# A helical minibinder for a tick PUB-like domain

A tryptophan sits on a helix at one end of this site, next to a hydrophobic stretch bordered by lysines and arginines. The target is the spermatogenesis-associated protein 2 PUB-like domain-containing protein from Ixodidae, and the binder was an 80-residue miniprotein. All structures and outcomes here were computed, and none rests on a binding measurement.

Target sequence: MSTKAMTALLWKAHTGGGESRAAAAECEGGAGSGTRQQAEMWRSAPDMVRSVLSKYQRECLLQEEGSRQEEKRQSLEDAAWRLVCKLPHANKFVCKPVEAVLRRALEDDASFEPLQAATAFAALEEYATNLILQPWRTELLQIKLYSGYYKHTVERYLKNAETVLQLMGYEKREGGVLYLTDAVDTATLGDVALDCLIATAECRFESSSLLLSVPLHRTRRKSSKRMGLAVW

Starting binder: MTIEELEKELEELQEEMDELEEEMEEEEKDKDDGGDDDTRKELKEKKEKFAEMLFIFFDALFDFIEAQEDMEEAGEEEEE

Predicted starting complex, target first:
Amino acid sequence: MSTKAMTALLWKAHTGGGESRAAAAECEGGAGSGTRQQAEMWRSAPDMVRSVLSKYQRECLLQEEGSRQEEKRQSLEDAAWRLVCKLPHANKFVCKPVEAVLRRALEDDASFEPLQAATAFAALEEYATNLILQPWRTELLQIKLYSGYYKHTVERYLKNAETVLQLMGYEKREGGVLYLTDAVDTATLGDVALDCLIATAECRFESSSLLLSVPLHRTRRKSSKRMGLAVW
Amino acid sequence: MTIEELEKELEELQEEMDELEEEMEEEEKDKDDGGDDDTRKELKEKKEKFAEMLFIFFDALFDFIEAQEDMEEAGEEEEE
Repeated sequence: MSTKAMTALLWKAHTGGGESRAAAAECEGGAGSGTRQQAEMWRSAPDMVRSVLSKYQRECLLQEEGSRQEEKRQSLEDAAWRLVCKLPHANKFVCKPVEAVLRRALEDDASFEPLQAATAFAALEEYATNLILQPWRTELLQIKLYSGYYKHTVERYLKNAETVLQLMGYEKREGGVLYLTDAVDTATLGDVALDCLIATAECRFESSSLLLSVPLHRTRRKSSKRMGLAVW
Repeated sequence: MTIEELEKELEELQEEMDELEEEMEEEEKDKDDGGDDDTRKELKEKKEKFAEMLFIFFDALFDFIEAQEDMEEAGEEEEE
């Protein structure tokens, strides 16, 4: 099953208004009672955490201008932090290129700089959210990989980051320019945006762990800590 | 809270969020805005409430996950 199909199924189940919609989807596999369908939904709570966070991210993007936008953004980042601290890695990412870029930075890059990598993933998030919010903007049709902004914000700190942009519908052409050649649906763009937010939080978690000289007993549990990367 | 209590809370929150989401969708369909500040304020307030409910639901999901983990740990201790 493709990432798009899985995302659409989870989003449809969450936004379809409950058991009757889920029961219709389950007609492929058989009938279930309403109480049983609810119990099965809550057993998928880790998947729903992603779905709810995705919806919250979108609501924050649609908010009016002003100081509350900053408060909503901080709340979103706090929620992403809780997700990183509490969920196992298997439930954090659905976009393989995002996970791969992060894993390469953590495991294969001796010059890994956690806070700068976090800023790079935040920039990748912004590319995706711009396409969601303003698909008519002609400035979004091209990304110049040779630009000072892209080089200094993204490329310097995240190897192979262009694979994340390719998930958004960009195609690499000669001259170091990506062109938006495919209309990727909003559900897929939402997954990329959320995974980039989660990756930002992972990098900040790594920075936090590296800066603390006092042992943190919770970081010894091998959850999302870098020392436990062998279980990725 | 028990897992059953958390499931009930999650169901109640889901129902409330679904109802609010329907209200917001109905109001956005009526896009003849004409610059009516009262209508714009009301929709804005509903969107803010919806976002707050999403965050509360997010917290409840984590409480549910932690309750499941606590039950699994208790079962593992009994097997020894």

Every swap was made in the binder, and each variant was compared with the template, the best design up to that point.

## The second helix and its hydrophobic contacts

Glu21Pro + Ile65Glu made the modelled interaction much weaker, and no reliable binding mode emerged. Binder Ile65 had rested against target Ala45 and Pro46, a nonpolar spot ill suited to a charge. Proline may also have disrupted the binder's first helix, where Glu21 had only grazed target Lys55.

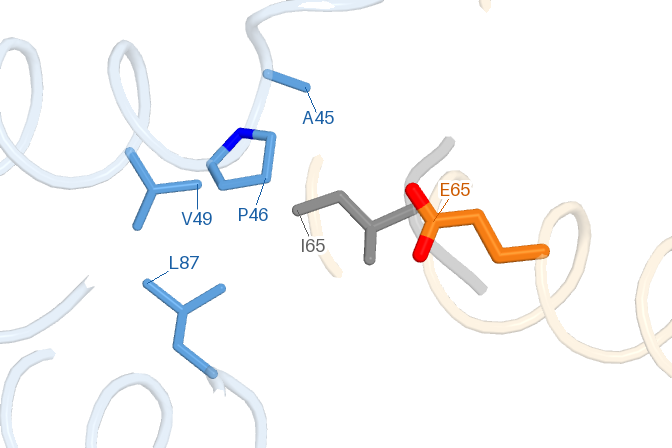
Ile65Glu, laid onto the earlier pose near target Ala45, Pro46, Val49 and Leu87, with the old side chain gray, the new one orange and target residues blue. Throughout, dashed lines are the polar contacts of just the one model drawn; the discussion ignores those that don't recur across predictions.

For Leu10Tyr + Glu21Leu + Phe62Val, the predicted effect was strongly negative, and the binder could not be placed with confidence. Binder Leu10 had touched target Trp42, while Phe62 had spanned target Val49, Arg82, Leu83, Lys86 and Leu87. Valine was probably too short to cover that surface.

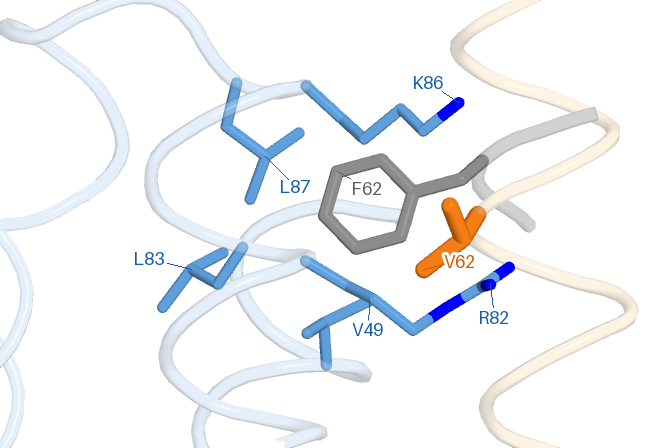
Phe62Val beside target Val49, Arg82, Leu83, Lys86 and Leu87.

Glu48Asp + Phe62Ser was far less likely to bind, by the model, which again found no dependable pose. The swaps shortened the acid that had paired with target Arg68 and removed the same ring. Loss of the ring is a plausible common cause, though it was never tested alone.

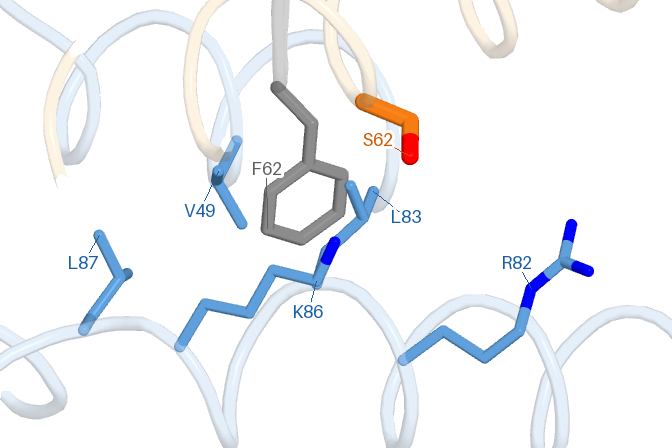
Phe62Ser with target Val49, Arg82, Leu83, Lys86 and Leu87.

Gln14Ser + Glu48Lys + Leu54Val left predicted binding about the same, so the template stayed. In a different pose, binder Lys48 gave up the salt bridge to target Arg68, which therefore seemed dispensable. Binder Val54 kept target Val52 and Tyr56, and Ser14 took over the contact with target Lys55.

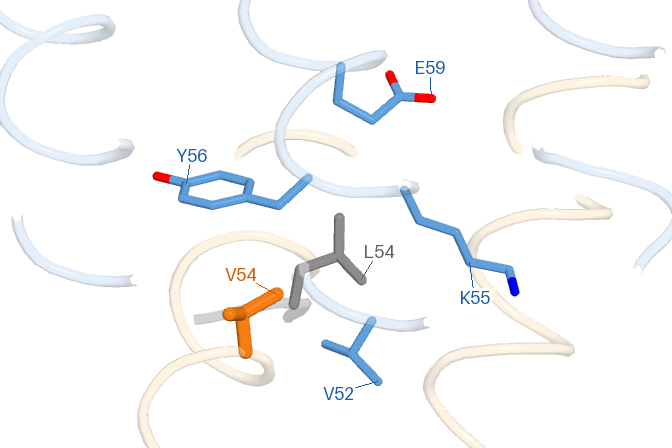
Leu54Val near target Val52, Lys55, Tyr56 and Glu59.

Phe58Leu + Glu72Met was predicted to boost binding greatly and became the template. Like the phenylalanine, binder Leu58 lay against target Val49, Val52 and Leu53, but it exchanged target Ala79 for Tyr56 as the binder moved. The smaller side chain may have let the helix seat better. Binder Met72 made no lasting contact, yet its share cannot be separated.

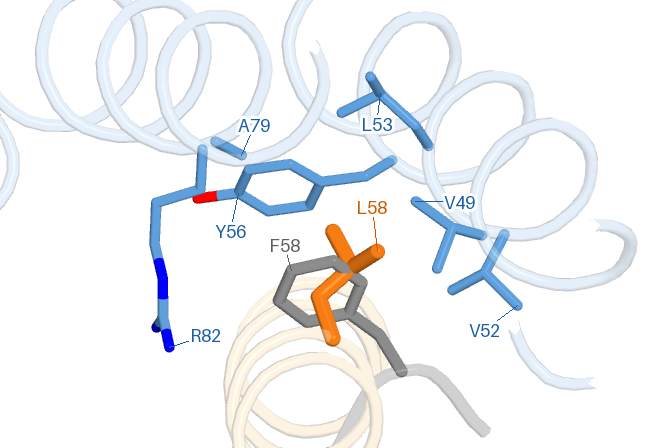
Phe58Leu among target Val49, Val52, Leu53, Tyr56, Ala79 and Arg82.

With Ala60Phe + Phe64Ile + Glu66Val, the modelled interaction became much weaker. Binder Phe64 had covered target Trp42 and Ala45, whereas isoleucine only brushed Ala45. Binder Val66 could not keep the salt bridge to target Lys86, and Phe60 found no partner. Bridges to target Lys55 and Arg82 also broke, so several losses probably added up.

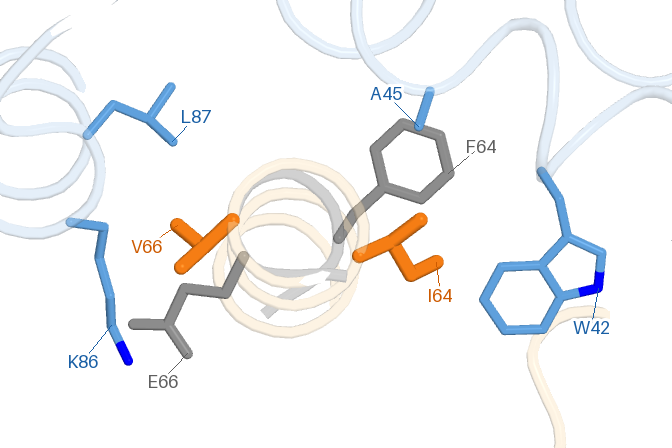
Phe64Ile and Glu66Val near target Trp42, Ala45, Lys86 and Leu87, with the old binder laid onto the new pose.

Lys47Ser + Glu48Gln + Leu61Met had a large negative predicted effect and gave no credible complex. Binder Lys47 and Glu48 had only skimmed target Gln63, but Leu61 had nestled against target Trp42, Met48 and Val49. That makes the loss of leucine's branched shape the likelier cause.

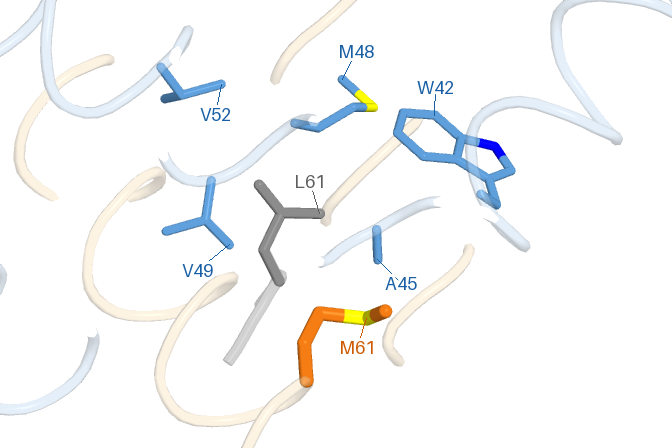
Leu61Met, laid onto the earlier pose by target Trp42, Ala45, Met48, Val49 and Val52.

Leu6Ser + Leu58Tyr was predicted to diminish binding sharply, leaving the pose unresolved. Binder Leu6 had stayed clear of the target, though it may have supported the fold. Tyrosine brought bulk and a hydroxyl where binder Leu58 had met target Val49, Val52, Leu53 and Tyr56, probably a poor fit.

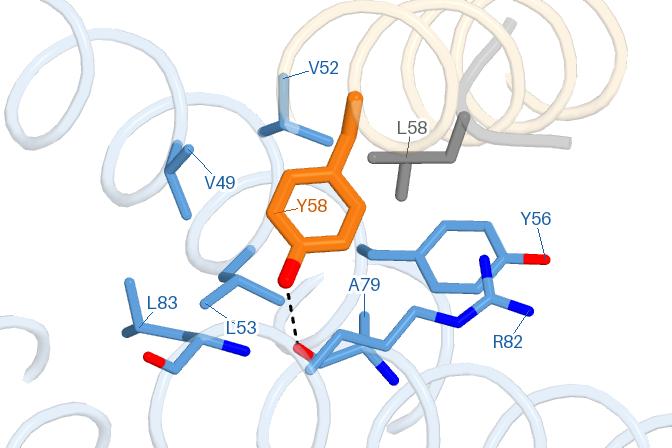
Leu58Tyr amid target Val49, Val52, Leu53, Tyr56, Ala79, Arg82 and Leu83.

Phe55Leu + Glu77Ile + Glu80Asn made the modelled interaction stronger and was carried forward. Binder Leu55 kept the contact with target Tyr56 but lost Ser75, and neither C-terminal swap engaged the target. No gain in contacts explained the result.

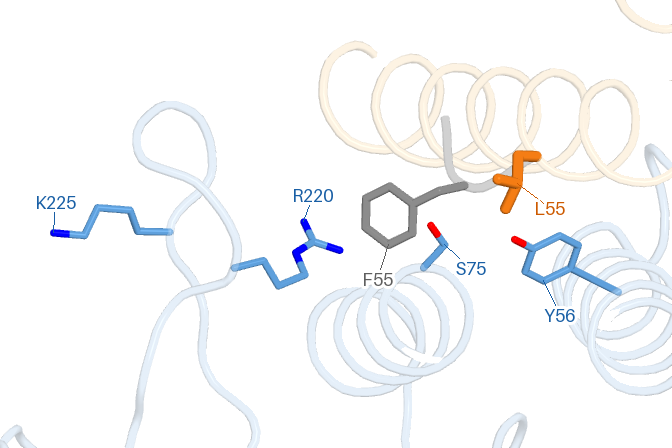
Phe55Leu with target Tyr56, Ser75, Arg220 and Lys225.

## The first helix and the flanks of the site

Glu7Met + Leu10Ile + Glu66Asp made little predicted difference and was not kept. Binder positions 7 and 10 both left target Trp42, with Met7 reaching target Met48 instead. Binder Asp66 preserved the salt bridge to target Lys86, suggesting that either acid could serve.

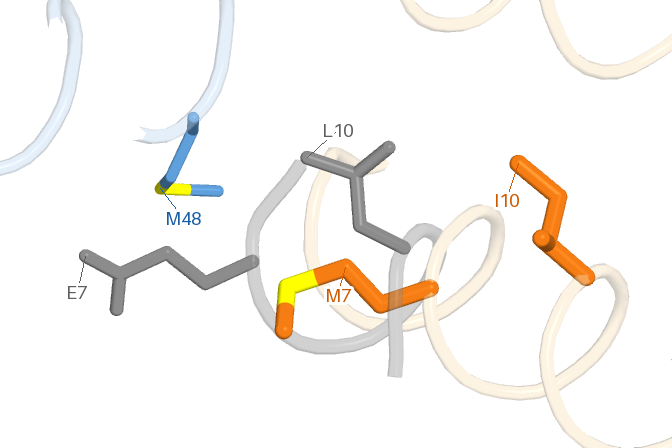
Glu7Met and Leu10Ile with target Met48, the old binder laid onto the new pose.

After Asp59Ala + Asp70Asn, the binder was about as likely to bind, by the model, and the template stood. Binder Ala59 lost the salt bridge to target Arg82, but binder Asp63 picked it up, which may have compensated. Position 70 stayed off the target.

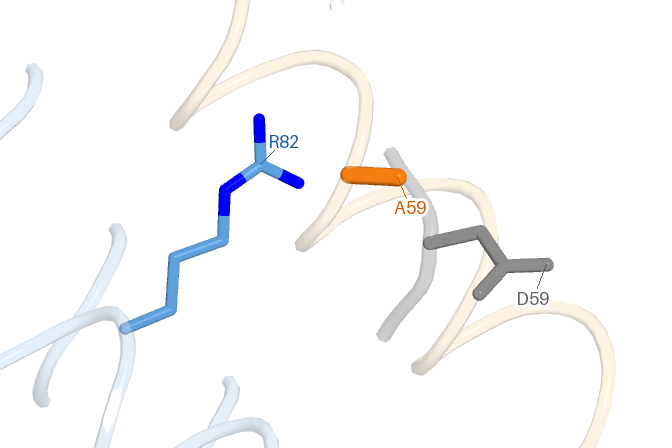
Asp59Ala beside target Arg82, the old binder laid onto the new pose.

The predicted effect of Glu11Gln + Leu54Ile + Leu61Arg was negative. Binder Leu61 had lain on target Met48 and Val49, while the arginine hydrogen-bonded to target Ser75 in a different pose. Binder Ile54 moved from target Val52, Lys55 and Tyr56 to Ala79, Arg82 and Leu83, and Gln11 made no contact. A charge in the hydrophobic centre may have forced the rearrangement.

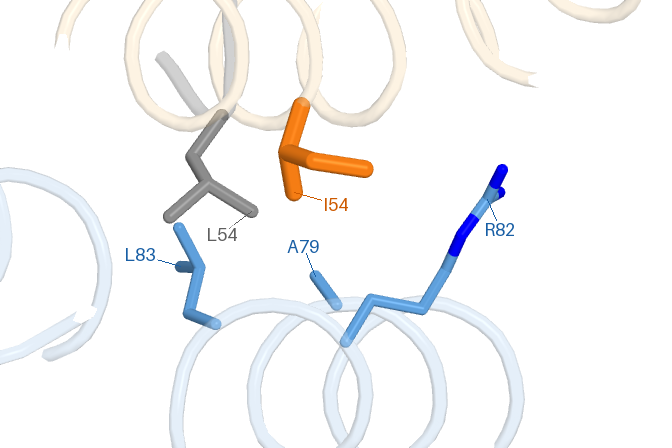
Leu54Ile near target Ala79, Arg82 and Leu83, the old binder laid onto the new pose.

Glu7Ile + Glu11Trp + Asp59Phe weakened the modelled interaction. Binder Ile7 left target Trp42 for the target's own Leu10 and Trp11, while the binder's new tryptophan went unused. Binder Phe59 leaned on target Arg82 without pairing with its charge, although binder Asp63 again stepped in. No single cause stood out.

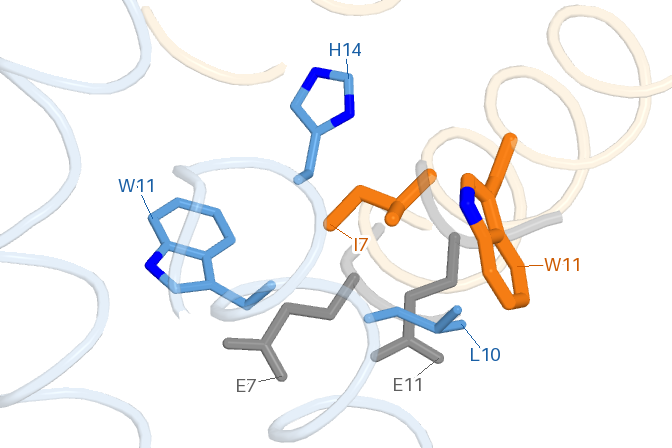
Glu7Ile and Glu11Trp with target Leu10, Trp11 and His14, the old binder laid onto the new pose.

Leu10Glu + Phe50Tyr + Leu55Arg was predicted to diminish binding. Binder Arg55 kept target Tyr56 and added hydrogen bonds to target Ser75, and Tyr50 stayed on target Glu59. However, binder Ala51 lost target Tyr56, and position 10 moved from target Trp42 to Met41. The new polar bonds apparently did not repay the cost of charging two nonpolar positions.

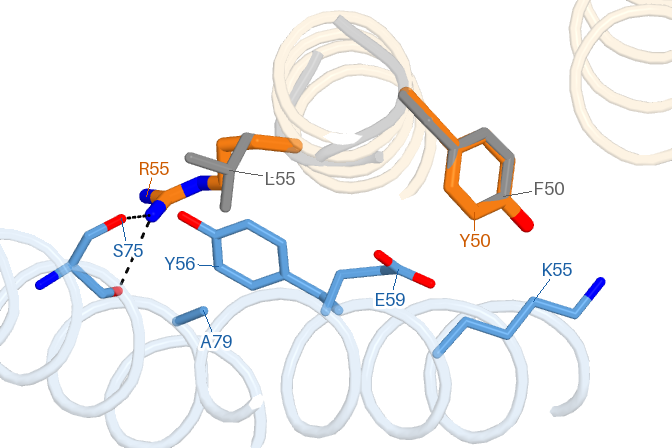
Leu55Arg and Phe50Tyr near target Lys55, Tyr56, Glu59, Ser75 and Ala79, the old binder laid onto the new pose.

By the model, Glu21Gln + Phe57Tyr + Ile65Thr was much less likely to bind. Binder Gln21 dropped the salt bridge to target Lys55, Tyr57 kept target Val52 but lost Met48, and Thr65 only grazed target Ala45 and Lys86. That bridge had also vanished in variants with unchanged outcomes, so the hydroxyls on the nonpolar face were the likelier problem.

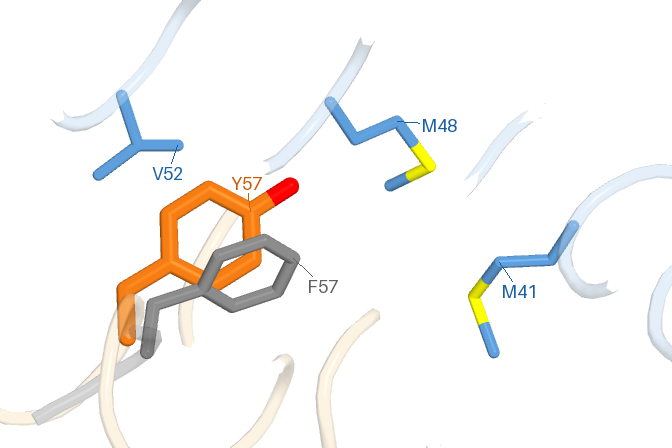
Phe57Tyr beside target Met41, Met48 and Val52.

## The tryptophan end and the adjoining patch

Glu7Met + Leu54Ala + Gln68Met had a positive predicted effect and became the template. Binder Met7 moved from target Trp42 to Gln37, Gln38 and Met41, while Met68 covered target Gln38 and Trp42, which the glutamine had not held. Binder Ala54 kept only target Tyr56. Flexible nonpolar side chains plausibly suited the tryptophan end, but Met7 had earlier appeared in a neutral variant, so the credit belongs to the combination.

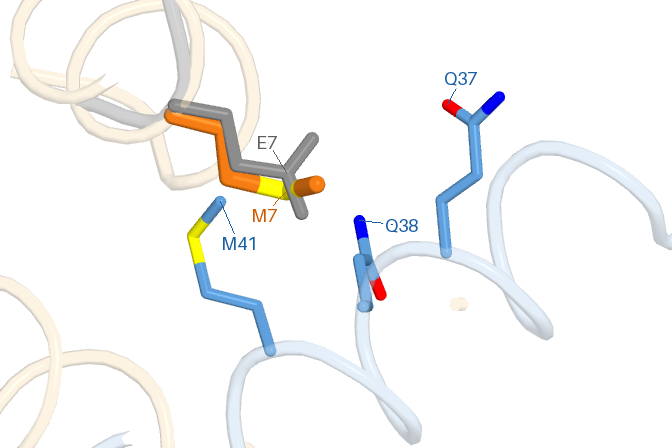
Glu7Met near target Gln37, Gln38 and Met41, the old binder laid onto the new pose.

Met24Leu + Leu58Phe made the modelled interaction far weaker. The restored ring regained target Ala79 but lost Val49, and binder Met7 slid off target Gln37 and Gln38. Binder Leu24 lost only a faint contact with target Glu59. The result supported the inference that position 58 preferred leucine to an aromatic ring.

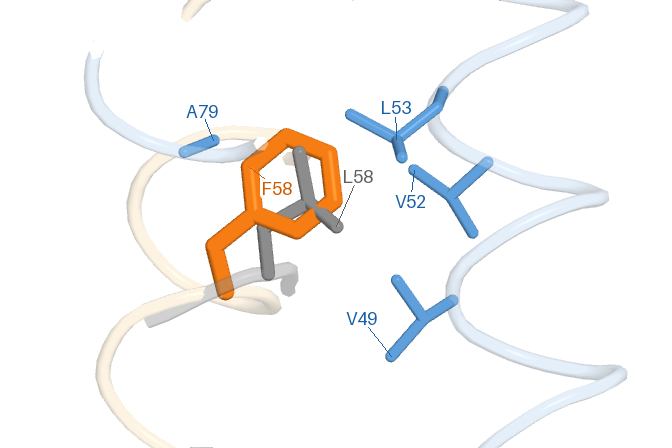
Leu58Phe among target Val49, Val52, Leu53 and Ala79.

Glu11Arg + Gly75Asn was predicted to diminish binding. Binder position 11 stayed off the target, while Asn75 made a new contact with target Thr7. Binder Ile3 and Met7 both let go of target Gln38, which may have contributed, but the contacts gave no clear explanation.

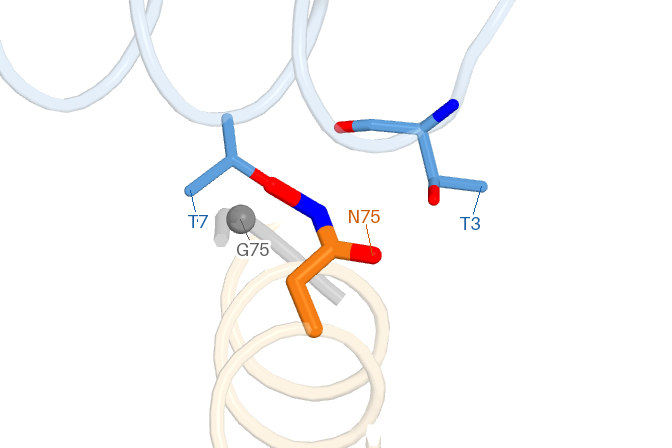
Gly75Asn near target Thr3 and Thr7, the old binder laid onto the new pose.

## What the target asks of a binder

The best design carried Glu7Met + Leu54Ala + Phe55Leu + Phe58Leu + Gln68Met + Glu72Met + Glu77Ile + Glu80Asn. By the model, it was far more likely to bind than the start, and its interface was predicted with confidence.

Final binder: MTIEELMKELEELQEEMDELEEEMEEEEKDKDDGGDDDTRKELKEKKEKFAEMALIFLDALFDFIEAMEDMMEAGEIEEN

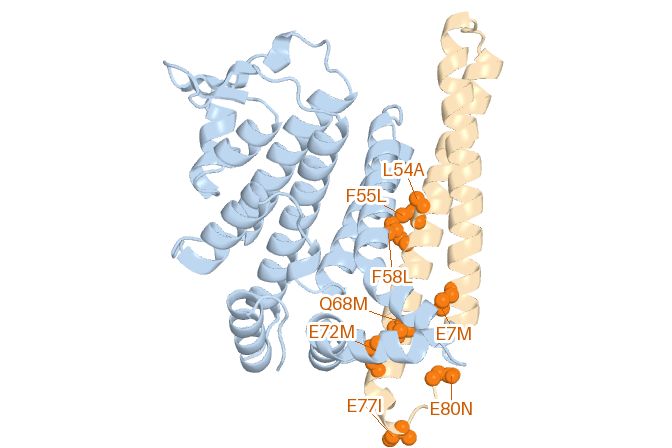
The whole final complex, with the target pale blue, the binder pale orange and side chains that differ from the start as orange spheres.

Although no swap was tested alone, the predictions favored a nonpolar face on the binder's second helix. Binder Phe57, Leu58 and Leu61 covered the target patch of Met48, Val49, Val52 and Leu53, with Phe62 extending to target Leu83. Small or aliphatic side chains suited target Tyr56, as with binder Ala51, Ala54 and Leu55. Around target Trp42, the model favored binder Phe64, Ile65, Met68 and Met72, with Ile3 and Met7 nearby on target Gln38.

At the rim, binder acids at 21, 48, 59 and 66 paired with target Lys55, Arg68, Arg82 and Lys86. The first three bridges could each be lost without a predicted penalty, and either acid served at 66. The predictions argued against a ring at binder position 58, a small residue at 62, replacing Leu61 or Phe64, and hydroxyls or charges at 55, 57 and 65.